# Editing a minibinder against molybdopterin synthase subunit MoaE

The starting design was a helical minibinder of 92 residues, lying across a strand and the neighbouring helical surface of its target, molybdopterin synthase subunit MoaE from Methanomicrobiaceae. All structures and binding effects described here were computed, not measured in a laboratory.

Target sequence: MTEISVRVTNNDADIAKLVESAKSSAMGAIVVFDGIVRDDDIEWIELSAYEEGALREFEAIREDAIKKFGLLSVDIIHRTGRLKPGDNILIIVVGSPHRKDALSGCEYILEEIKRRAPVWKKEFRKGEEQWVDPHINKKNIE

Starting binder: GLLEEMEEILDEIVERPEDKEDAENIIRFLKIVALRLGEDEKYKEFAKRADEVLRKLDFSYSIVDLDVVEEALERFGFDGYEEVYEALRELQ

Backbone model:
């Protein structure tokens, strides 16, 4: 029912809903950062986190950004698990009375997450299979 | 043990200004290890020191890739740090 402002989850987020939920009467700007799995010839990535530590770091970053930039709302959602090219990884929604604070606050949050988040990955690349002319053998594992 | 190896690596990285990308990847990995062990005050101090070093390096965004970290450790000549390598394997 009530969304939690900071999440570590393998579930995708509804960005439009996050934006609508962030709105308030004093708000003049909302900024969204949507970090996406790049299509760098990979089949999928596995994202892992020390979740308890990530949640603590994200909440601390959120609180500090609110204070530093006078923000009205900050949501931070970081995904974990198996993700494919095009999937969302990190969503930040920042609302403030004025656009400069929303933009600067979002950048600050992103830079702090990159430095502090105990999140790591492994990439799994395409084209490492043995191929047979018929598509039969390569699908034995399906 | 593990903390001593982590501190030696960080000390050597600070003294070797080449290849900031490898240094950044190694330090971020060590910081993850320290955060997971953060009930011990010495690991908390390590994480703070690592963060201070990271703020001085050229910023390059990416989520820590453990294969890249392993390659960076080898390029720096840190392949003798058994406790650190065990910590790397435990994250995998």
């Amino acid at each position: 029912m009530t969304e939690i402002s900071v999440r570590v989850t393998n579930n995708d987020a509804d960005i439009a809903k996050l934006v609508e939920s962030a709105k308030s009467s004093a708000m003049g700007a909302i900024v969204v950062f949507d970090g996406i799995v790049r299509d760098d010839d990979i089949e999928w990535i596995e994202l892992s986190a020390y979740e308890e530590g990530a949640l603590r770091e994200f909440e601390a970053i959120r609180e500090d950004a609110i204070k530093k930039f006078g923000l009205l709302s900050v949501d931070i959602i970081h995904r974990t698990g198996r993700l494919k090219p095009g999937d969302n990884i990190l969503i930040i929604v920042v609302g403030s009375p004025h656009r400069k604070d929303a933009l600067s606050g979002c950048e600050y949050i992103l830079e702090e997450i990159k430095r502090r988040a105990p999140v790591w990955k492994k990439e799994f690349r395409k084209g490492e299979e043995q191929w047979v002319d018929p598509h039969i053998n390569k699908k034995n594992i399906e | 043990g593990l903390l001593e190896e982590m501190e030696e690596i960080l000390d050597e990285i600070v003294e070797r200004p080449e290849d900031k990308e490898d240094a950044e990847n190694i330090i971020r990995f060590l910081k993850i290890v320290a955060l997971r062990l953060g009930e011990d005050e010495k690991y908390k101090e390590f994480a703070k020191r690592a963060d201070e070093v990271l703020r001085k390096l050229d910023f390059s965004y990416s989520i820590v890739d453990l294969d890249v970290v392993e390659e960076a450790l080898e390029r720096f000549g840190f392949d003798g740090y058994e406790e650190v390598y065990e910590a790397l394997r435990e994250l995998q």

The binder's Ile32, Ile63, Val64, Leu66 and Leu91 gathered around target Trp120, while the backbones of Val64 and Leu66 hydrogen-bonded to that of target Lys121. To one side, binder Leu35 rested on target Pro118 and binder Arg36 on target Tyr50. Salt bridges joined binder Arg55 to target Glu112 and binder Asp67 to target Lys122. Every edit below was made in the binder.

## Round 1: Arg36→Gln and Leu91→Arg

Carrying Arg36→Gln and Leu91→Arg, the binder formed a far weaker predicted interaction than the starting design, which remained the running best. Gln36 still lay against target Tyr50, but Arg91 lost the leucine's packing and hydrogen bond with target Trp120. The pose shifted, bringing binder Leu88 onto that tryptophan. A charge may have been unwelcome in this hydrophobic cluster, though the two edits were not separated.

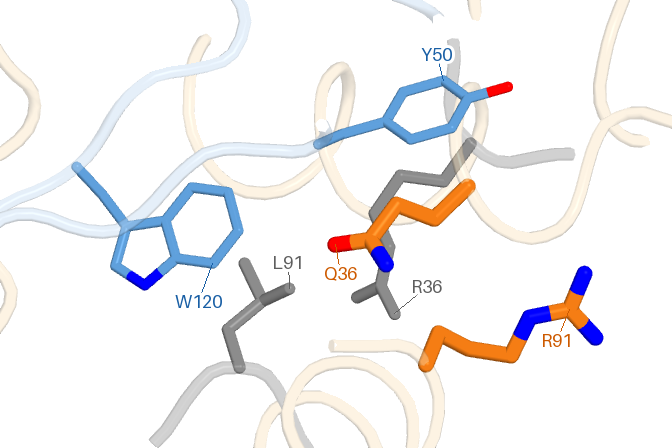
Arg36→Gln and Leu91→Arg with target Tyr50 and Trp120, showing old side chains in gray, new ones in orange and target residues in blue. These views use one predicted model apiece and draw its polar contacts as dashes; the discussion ignores those that don't recur across predictions.

## Round 2: Tyr81→Lys

The binder with Tyr81→Lys was a weaker predicted hit than the running best. Neither residue at this loop position made lasting contact with the target. Elsewhere, target Trp120 gained packing from binder Leu88 and lost its hydrogen bond with binder Leu91, so the effect was probably indirect.

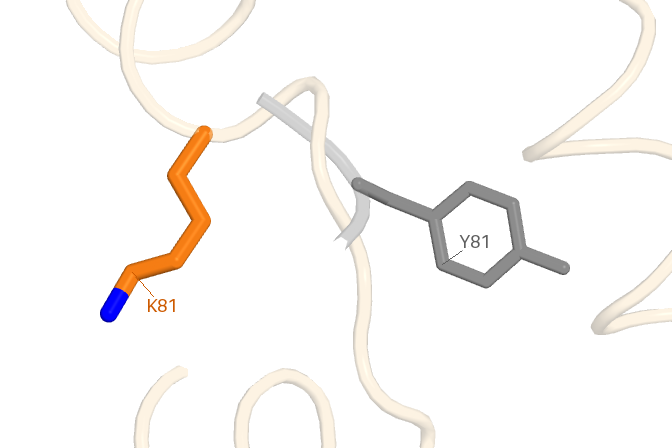
Tyr81→Lys, with the old binder laid onto the new pose and no target residue near enough to draw.

## Round 3: Ile32→Leu and Phe59→Met

Together, Ile32→Leu and Phe59→Met in the binding region strongly disfavored predicted binding. Leu32 kept the isoleucine's contacts with target Pro118 and Trp120. Phe59 had only grazed target Glu111 and Lys114, whereas Met59 made a backbone hydrogen bond to Lys114. Binder Leu35 came off target Pro118, but these modest changes hardly explained so large a loss.

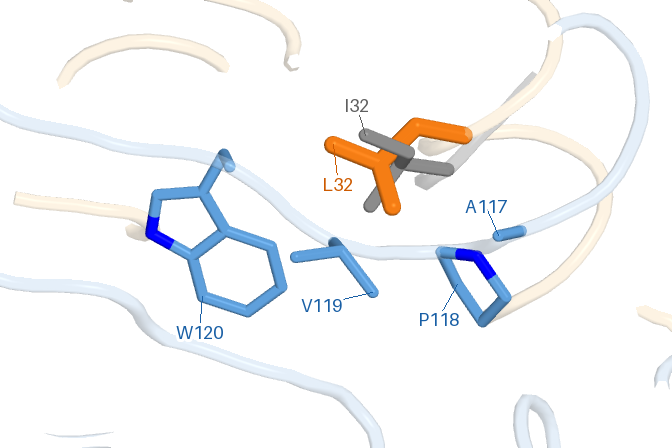
Ile32→Leu beside target Ala117, Pro118, Val119 and Trp120.

## Round 4: Arg36→Pro

In predicted binding, the Arg36→Pro variant was improved, and it became the running best. Proline sat against target Tyr50 as arginine had, in the loop just after the binder's second helix. With no new contact to point to, one plausible reading is that proline stiffened the turn and offered a compact nonpolar face to the aromatic ring.

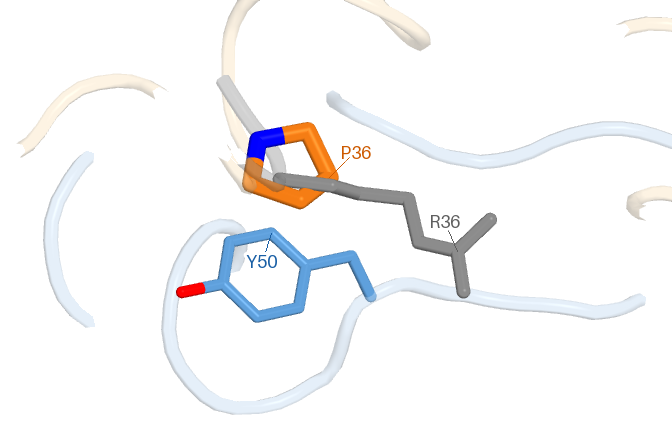
Arg36→Pro beside target Tyr50.

## Round 5: Leu35→Met and Leu66→Ile

In the variant with Leu35→Met and Leu66→Ile, the binder's modelled hold on the target was stronger, and both edits were carried forward. Leu35, at the end of the second helix, had by now been touching target Tyr50, Gly53 and Pro118; the longer, more flexible methionine also reached Glu57. Ile66 preserved the packing on target Trp120 and the backbone bond to Lys121.

Elsewhere, binder Tyr61 gained contact with target Glu111, while binder Leu54 and Ile63 left target Arg115 and Ile89, respectively. Methionine may have filled its site better, but it was not tested alone.

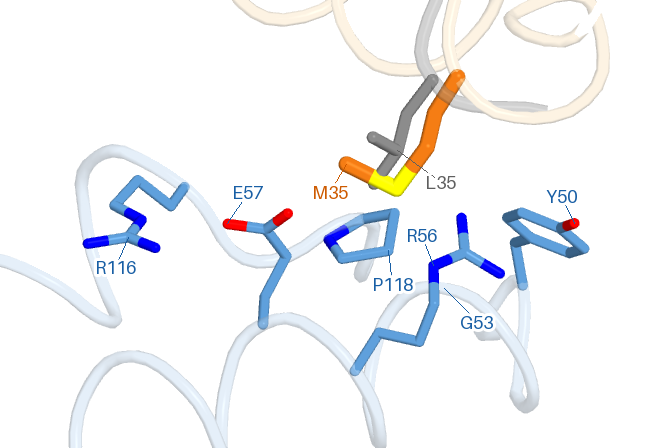
Leu35→Met among target Tyr50, Gly53, Arg56, Glu57, Arg116 and Pro118.

## Round 6: Leu91→Ile

With Leu91→Ile in place, predicted binding was about the same as for the running best, so leucine stayed. From the binder's last helix, isoleucine retained both the packing and the backbone hydrogen bond with target Trp120. Apparently a hydrophobic side chain of the same size could serve despite its different branching.

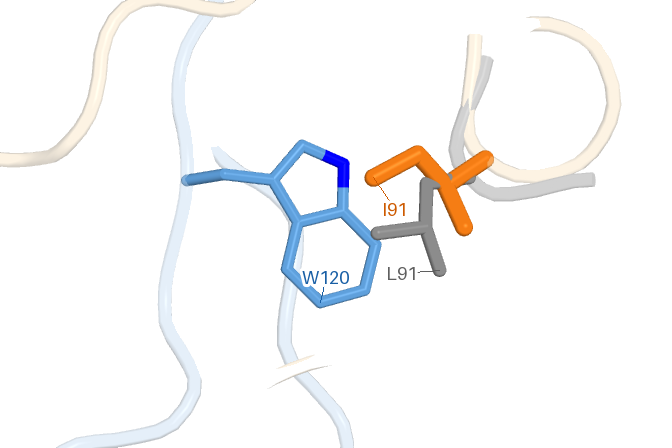
Leu91→Ile beside target Trp120.

## Round 7: Pro36→Ala and Glu86→Arg

Carrying Pro36→Ala and Glu86→Arg, the binder was predicted to interact far more weakly than the running best. Ala36 still touched target Tyr50, and position 86 had no stable target partner before or after. Hydrogen bonds from binder Lys31 to the target Arg115 backbone and from binder Leu91 to target Trp120 disappeared. A looser turn, the charge reversal in the last helix, or both could have been responsible.

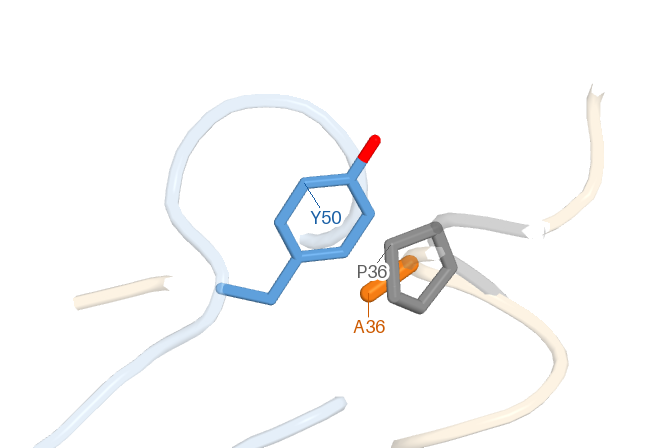
Pro36→Ala beside target Tyr50.

## Round 8: Asp65→Gln

The binder with Asp65→Gln was a weaker computed hit than the running best. Asp65, in the loop running along the target strand, had touched target Lys121 and sat near the like-charged Glu123. Glutamine removed that repulsion and packed against both. However, neighbouring binder Asp67 traded its salt bridge with target Lys122 for simple packing and a hydrogen bond to the Glu123 backbone, an exchange that may have outweighed the relief.

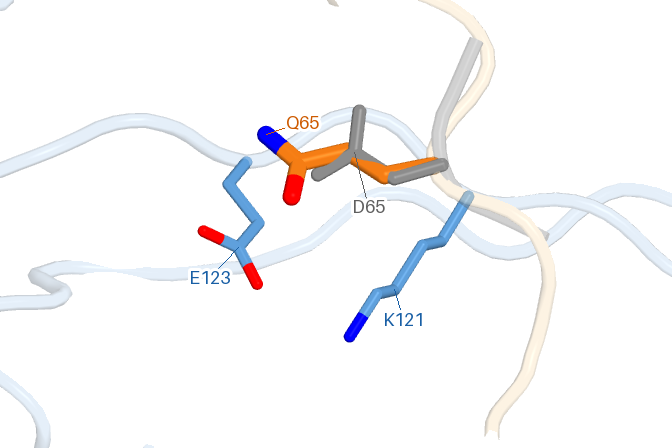
Asp65→Gln beside target Lys121 and Glu123.

## Round 9: Leu57→His and Ile66→Leu

Leu57→His and Ile66→Leu together had a neutral influence on predicted binding and were not kept. Loop position 57 had no persistent target contact with either side chain. Leu66, in the fourth helix, engaged target Trp120 and Lys121 as isoleucine had, although binder Tyr61 lost its packing against target Glu111.

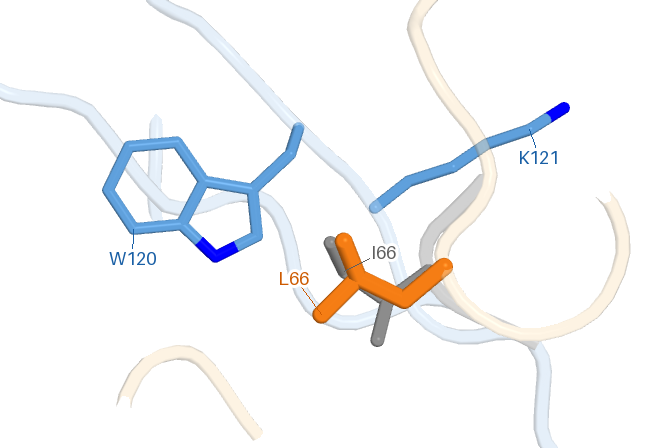
Ile66→Leu beside target Trp120 and Lys121.

## Round 10: Arg55→Glu

Binding-wise, the Arg55→Glu variant was essentially unchanged in the prediction, and arginine stayed. In the running best, Arg55 on the third helix lay close to the like-charged target Arg115. Glutamate offered the complementary charge but only brushed that arginine without forming a salt bridge, which may be why it brought no gain.

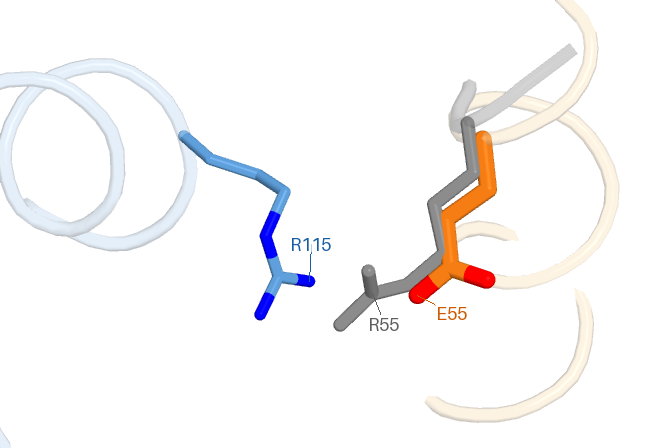
Arg55→Glu beside target Arg115.

## Round 11: Leu37→Lys and Ile66→Leu

With Leu37→Lys and Ile66→Leu in place, computed binding roughly matched that of the running best, which was retained. Neither residue at loop position 37 settled against the target, and Leu66 again preserved the contacts with target Trp120 and Lys121. This second neutral return to leucine hinted that Met35 had mattered more in round 5, though each return came with another edit.

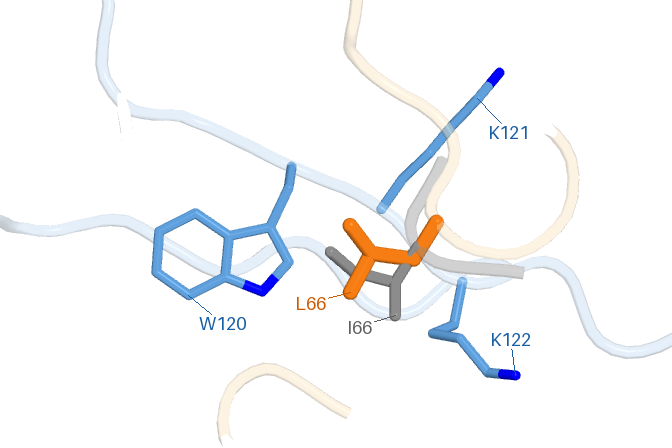
Ile66→Leu with target Trp120, Lys121 and Lys122.

## Round 12: Pro36→Leu and Leu91→Ala

Carrying Pro36→Leu and Leu91→Ala, the binder formed a weaker modelled interaction than the running best. Leu36 stayed on target Tyr50. The small Ala91 gave up both packing and hydrogen bonding with target Trp120 and touched Tyr50 instead. Binder Leu88 and Gln92 moved against the tryptophan, apparently without making up for the shortened side chain, the missing proline, or both.

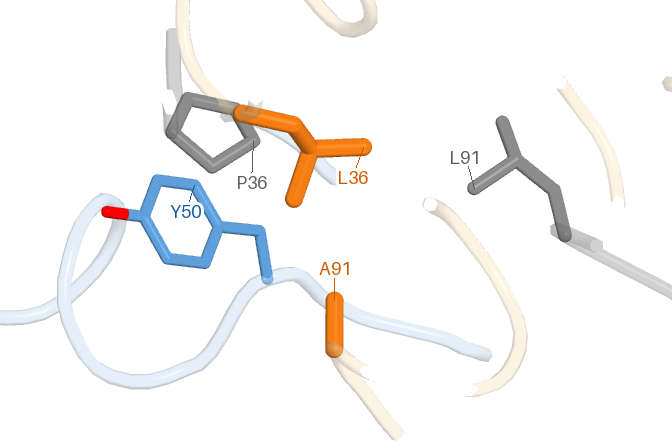
Leu91→Ala and Pro36→Leu with target Tyr50, the old binder laid onto the new pose.

## Round 13: Pro36→Ala and Leu91→Ile

The binder with Pro36→Ala and Leu91→Ile was a weaker predicted hit than the running best. Ala36 remained on target Tyr50 and Ile91 on target Trp120, but the hydrogen bond to the tryptophan was gone. The pose shifted, and binder Met35 and Tyr61 lost their packing against target Gly53 and Glu111, respectively. Because Leu91→Ile alone had been neutral, the loss of proline was the likelier cause.

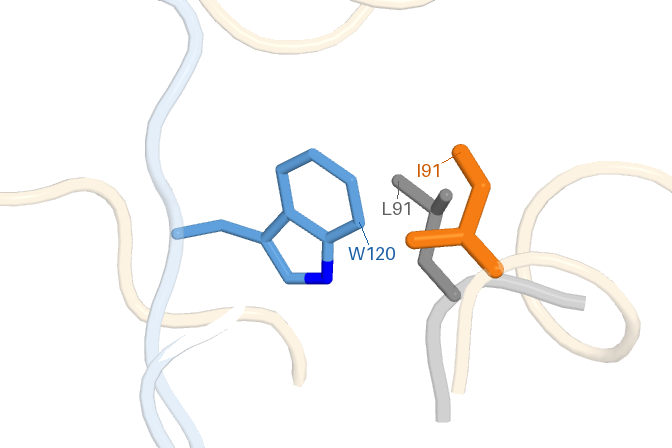
Leu91→Ile with target Trp120, the old binder laid onto the new pose.

## Round 14: Ile32→Tyr and Asp51→His

Ile32→Tyr and Asp51→His, both within the binding region, strongly disfavored predicted binding. In the running best, Ile32 on the second helix pressed against target Trp120, and Asp51 on the third formed a salt bridge with target Arg115. The variant could not be placed reliably, so its contacts were unknown. Crowding by tyrosine and removal of the negative charge were both plausible causes.

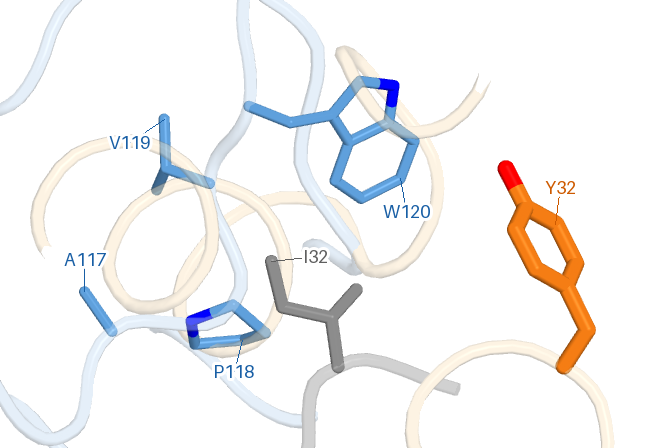
Ile32→Tyr with target Ala117 through Trp120, the variant laid onto the earlier design's pose.

## Round 15: Ile32→Val and Asp51→Leu

In predicted binding, the variant with Ile32→Val and Asp51→Leu was severely impaired. Again no trustworthy pose emerged. Valine would offer target Trp120 less surface, and leucine could not form a salt bridge with target Arg115. Loss of binder Asp51 was common to this round and the previous one, but position 32 might equally have tolerated neither a larger nor a smaller residue.

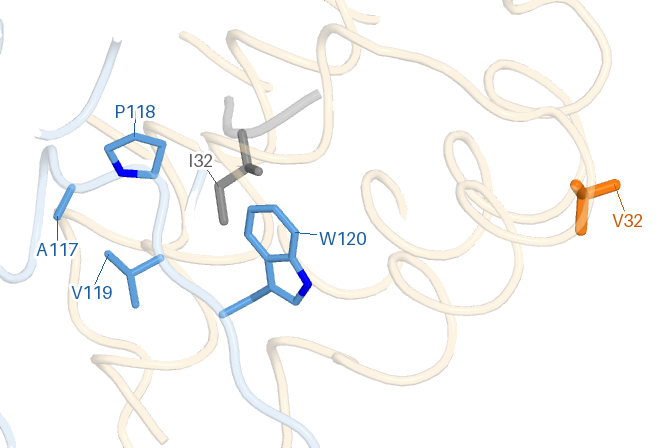
Ile32→Val with target Ala117 through Trp120, the variant laid onto the earlier design's pose.

## Round 16: Val64→Ala

In the Val64→Ala variant, the binder's predicted hold was far weaker. Alanine kept this loop position's backbone bond to target Lys121 but no longer reached Trp120, and binder Arg28 lost its hydrogen bond to the target Lys114 backbone. This single edit suggested that backbone pairing needed hydrophobic packing alongside it.

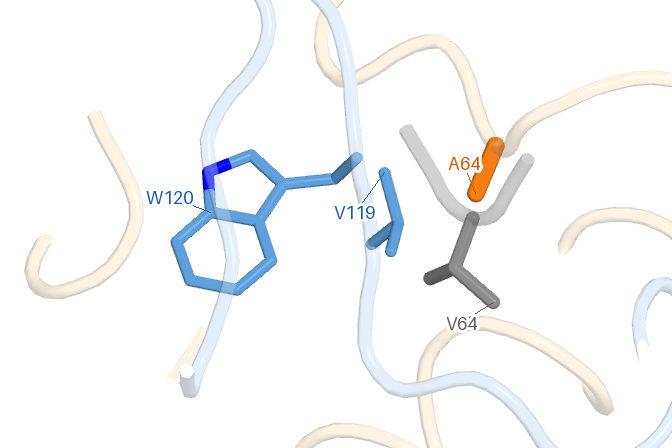
Val64→Ala beside target Val119 and Trp120.

## The final design: Leu35→Met, Arg36→Pro and Leu66→Ile

The best design overall was the one from round 5, which had a confidently modelled interface and better predicted binding than the start.

Final binder: GLLEEMEEILDEIVERPEDKEDAENIIRFLKIVAMPLGEDEKYKEFAKRADEVLRKLDFSYSIVDIDVVEEALERFGFDGYEEVYEALRELQ

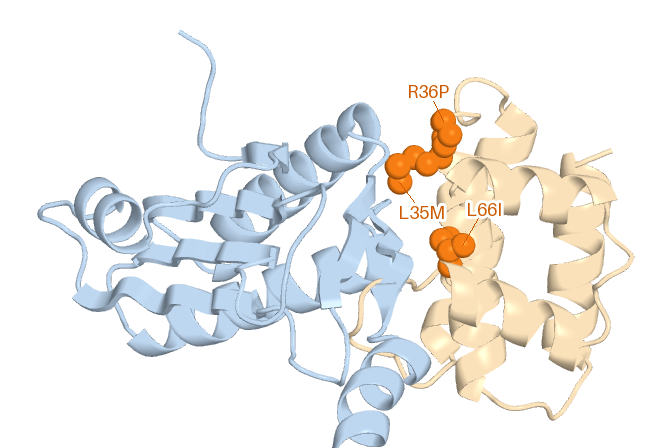
The whole final complex, with the target in pale blue, the binder in pale orange and the changed side chains Met35, Pro36 and Ile66 as orange spheres.

## What this target wants from a binder

The predictions favored a hydrophobic collar around target Trp120, built from binder Ile32, Ile63, Val64, Ile66 and Leu91, with backbone pairing from positions 64 and 66 to target Lys121. Either leucine or isoleucine appeared acceptable at 66 and 91. Against target Tyr50, they favored proline at binder position 36 and probably a long, flexible methionine at 35. The preferred design also had acidic residues at 51 and 67, paired with target Arg115 and Lys122.

The clearest changes to avoid, on these predictions, were trimming binder Val64 to alanine, replacing Asp65 with glutamine, and putting lysine at 81 despite its lack of steady target contact. Changes to Ile32, Asp51 or Phe59, and a charged or very small residue at 91, also looked unfavorable, although that evidence came only from paired edits.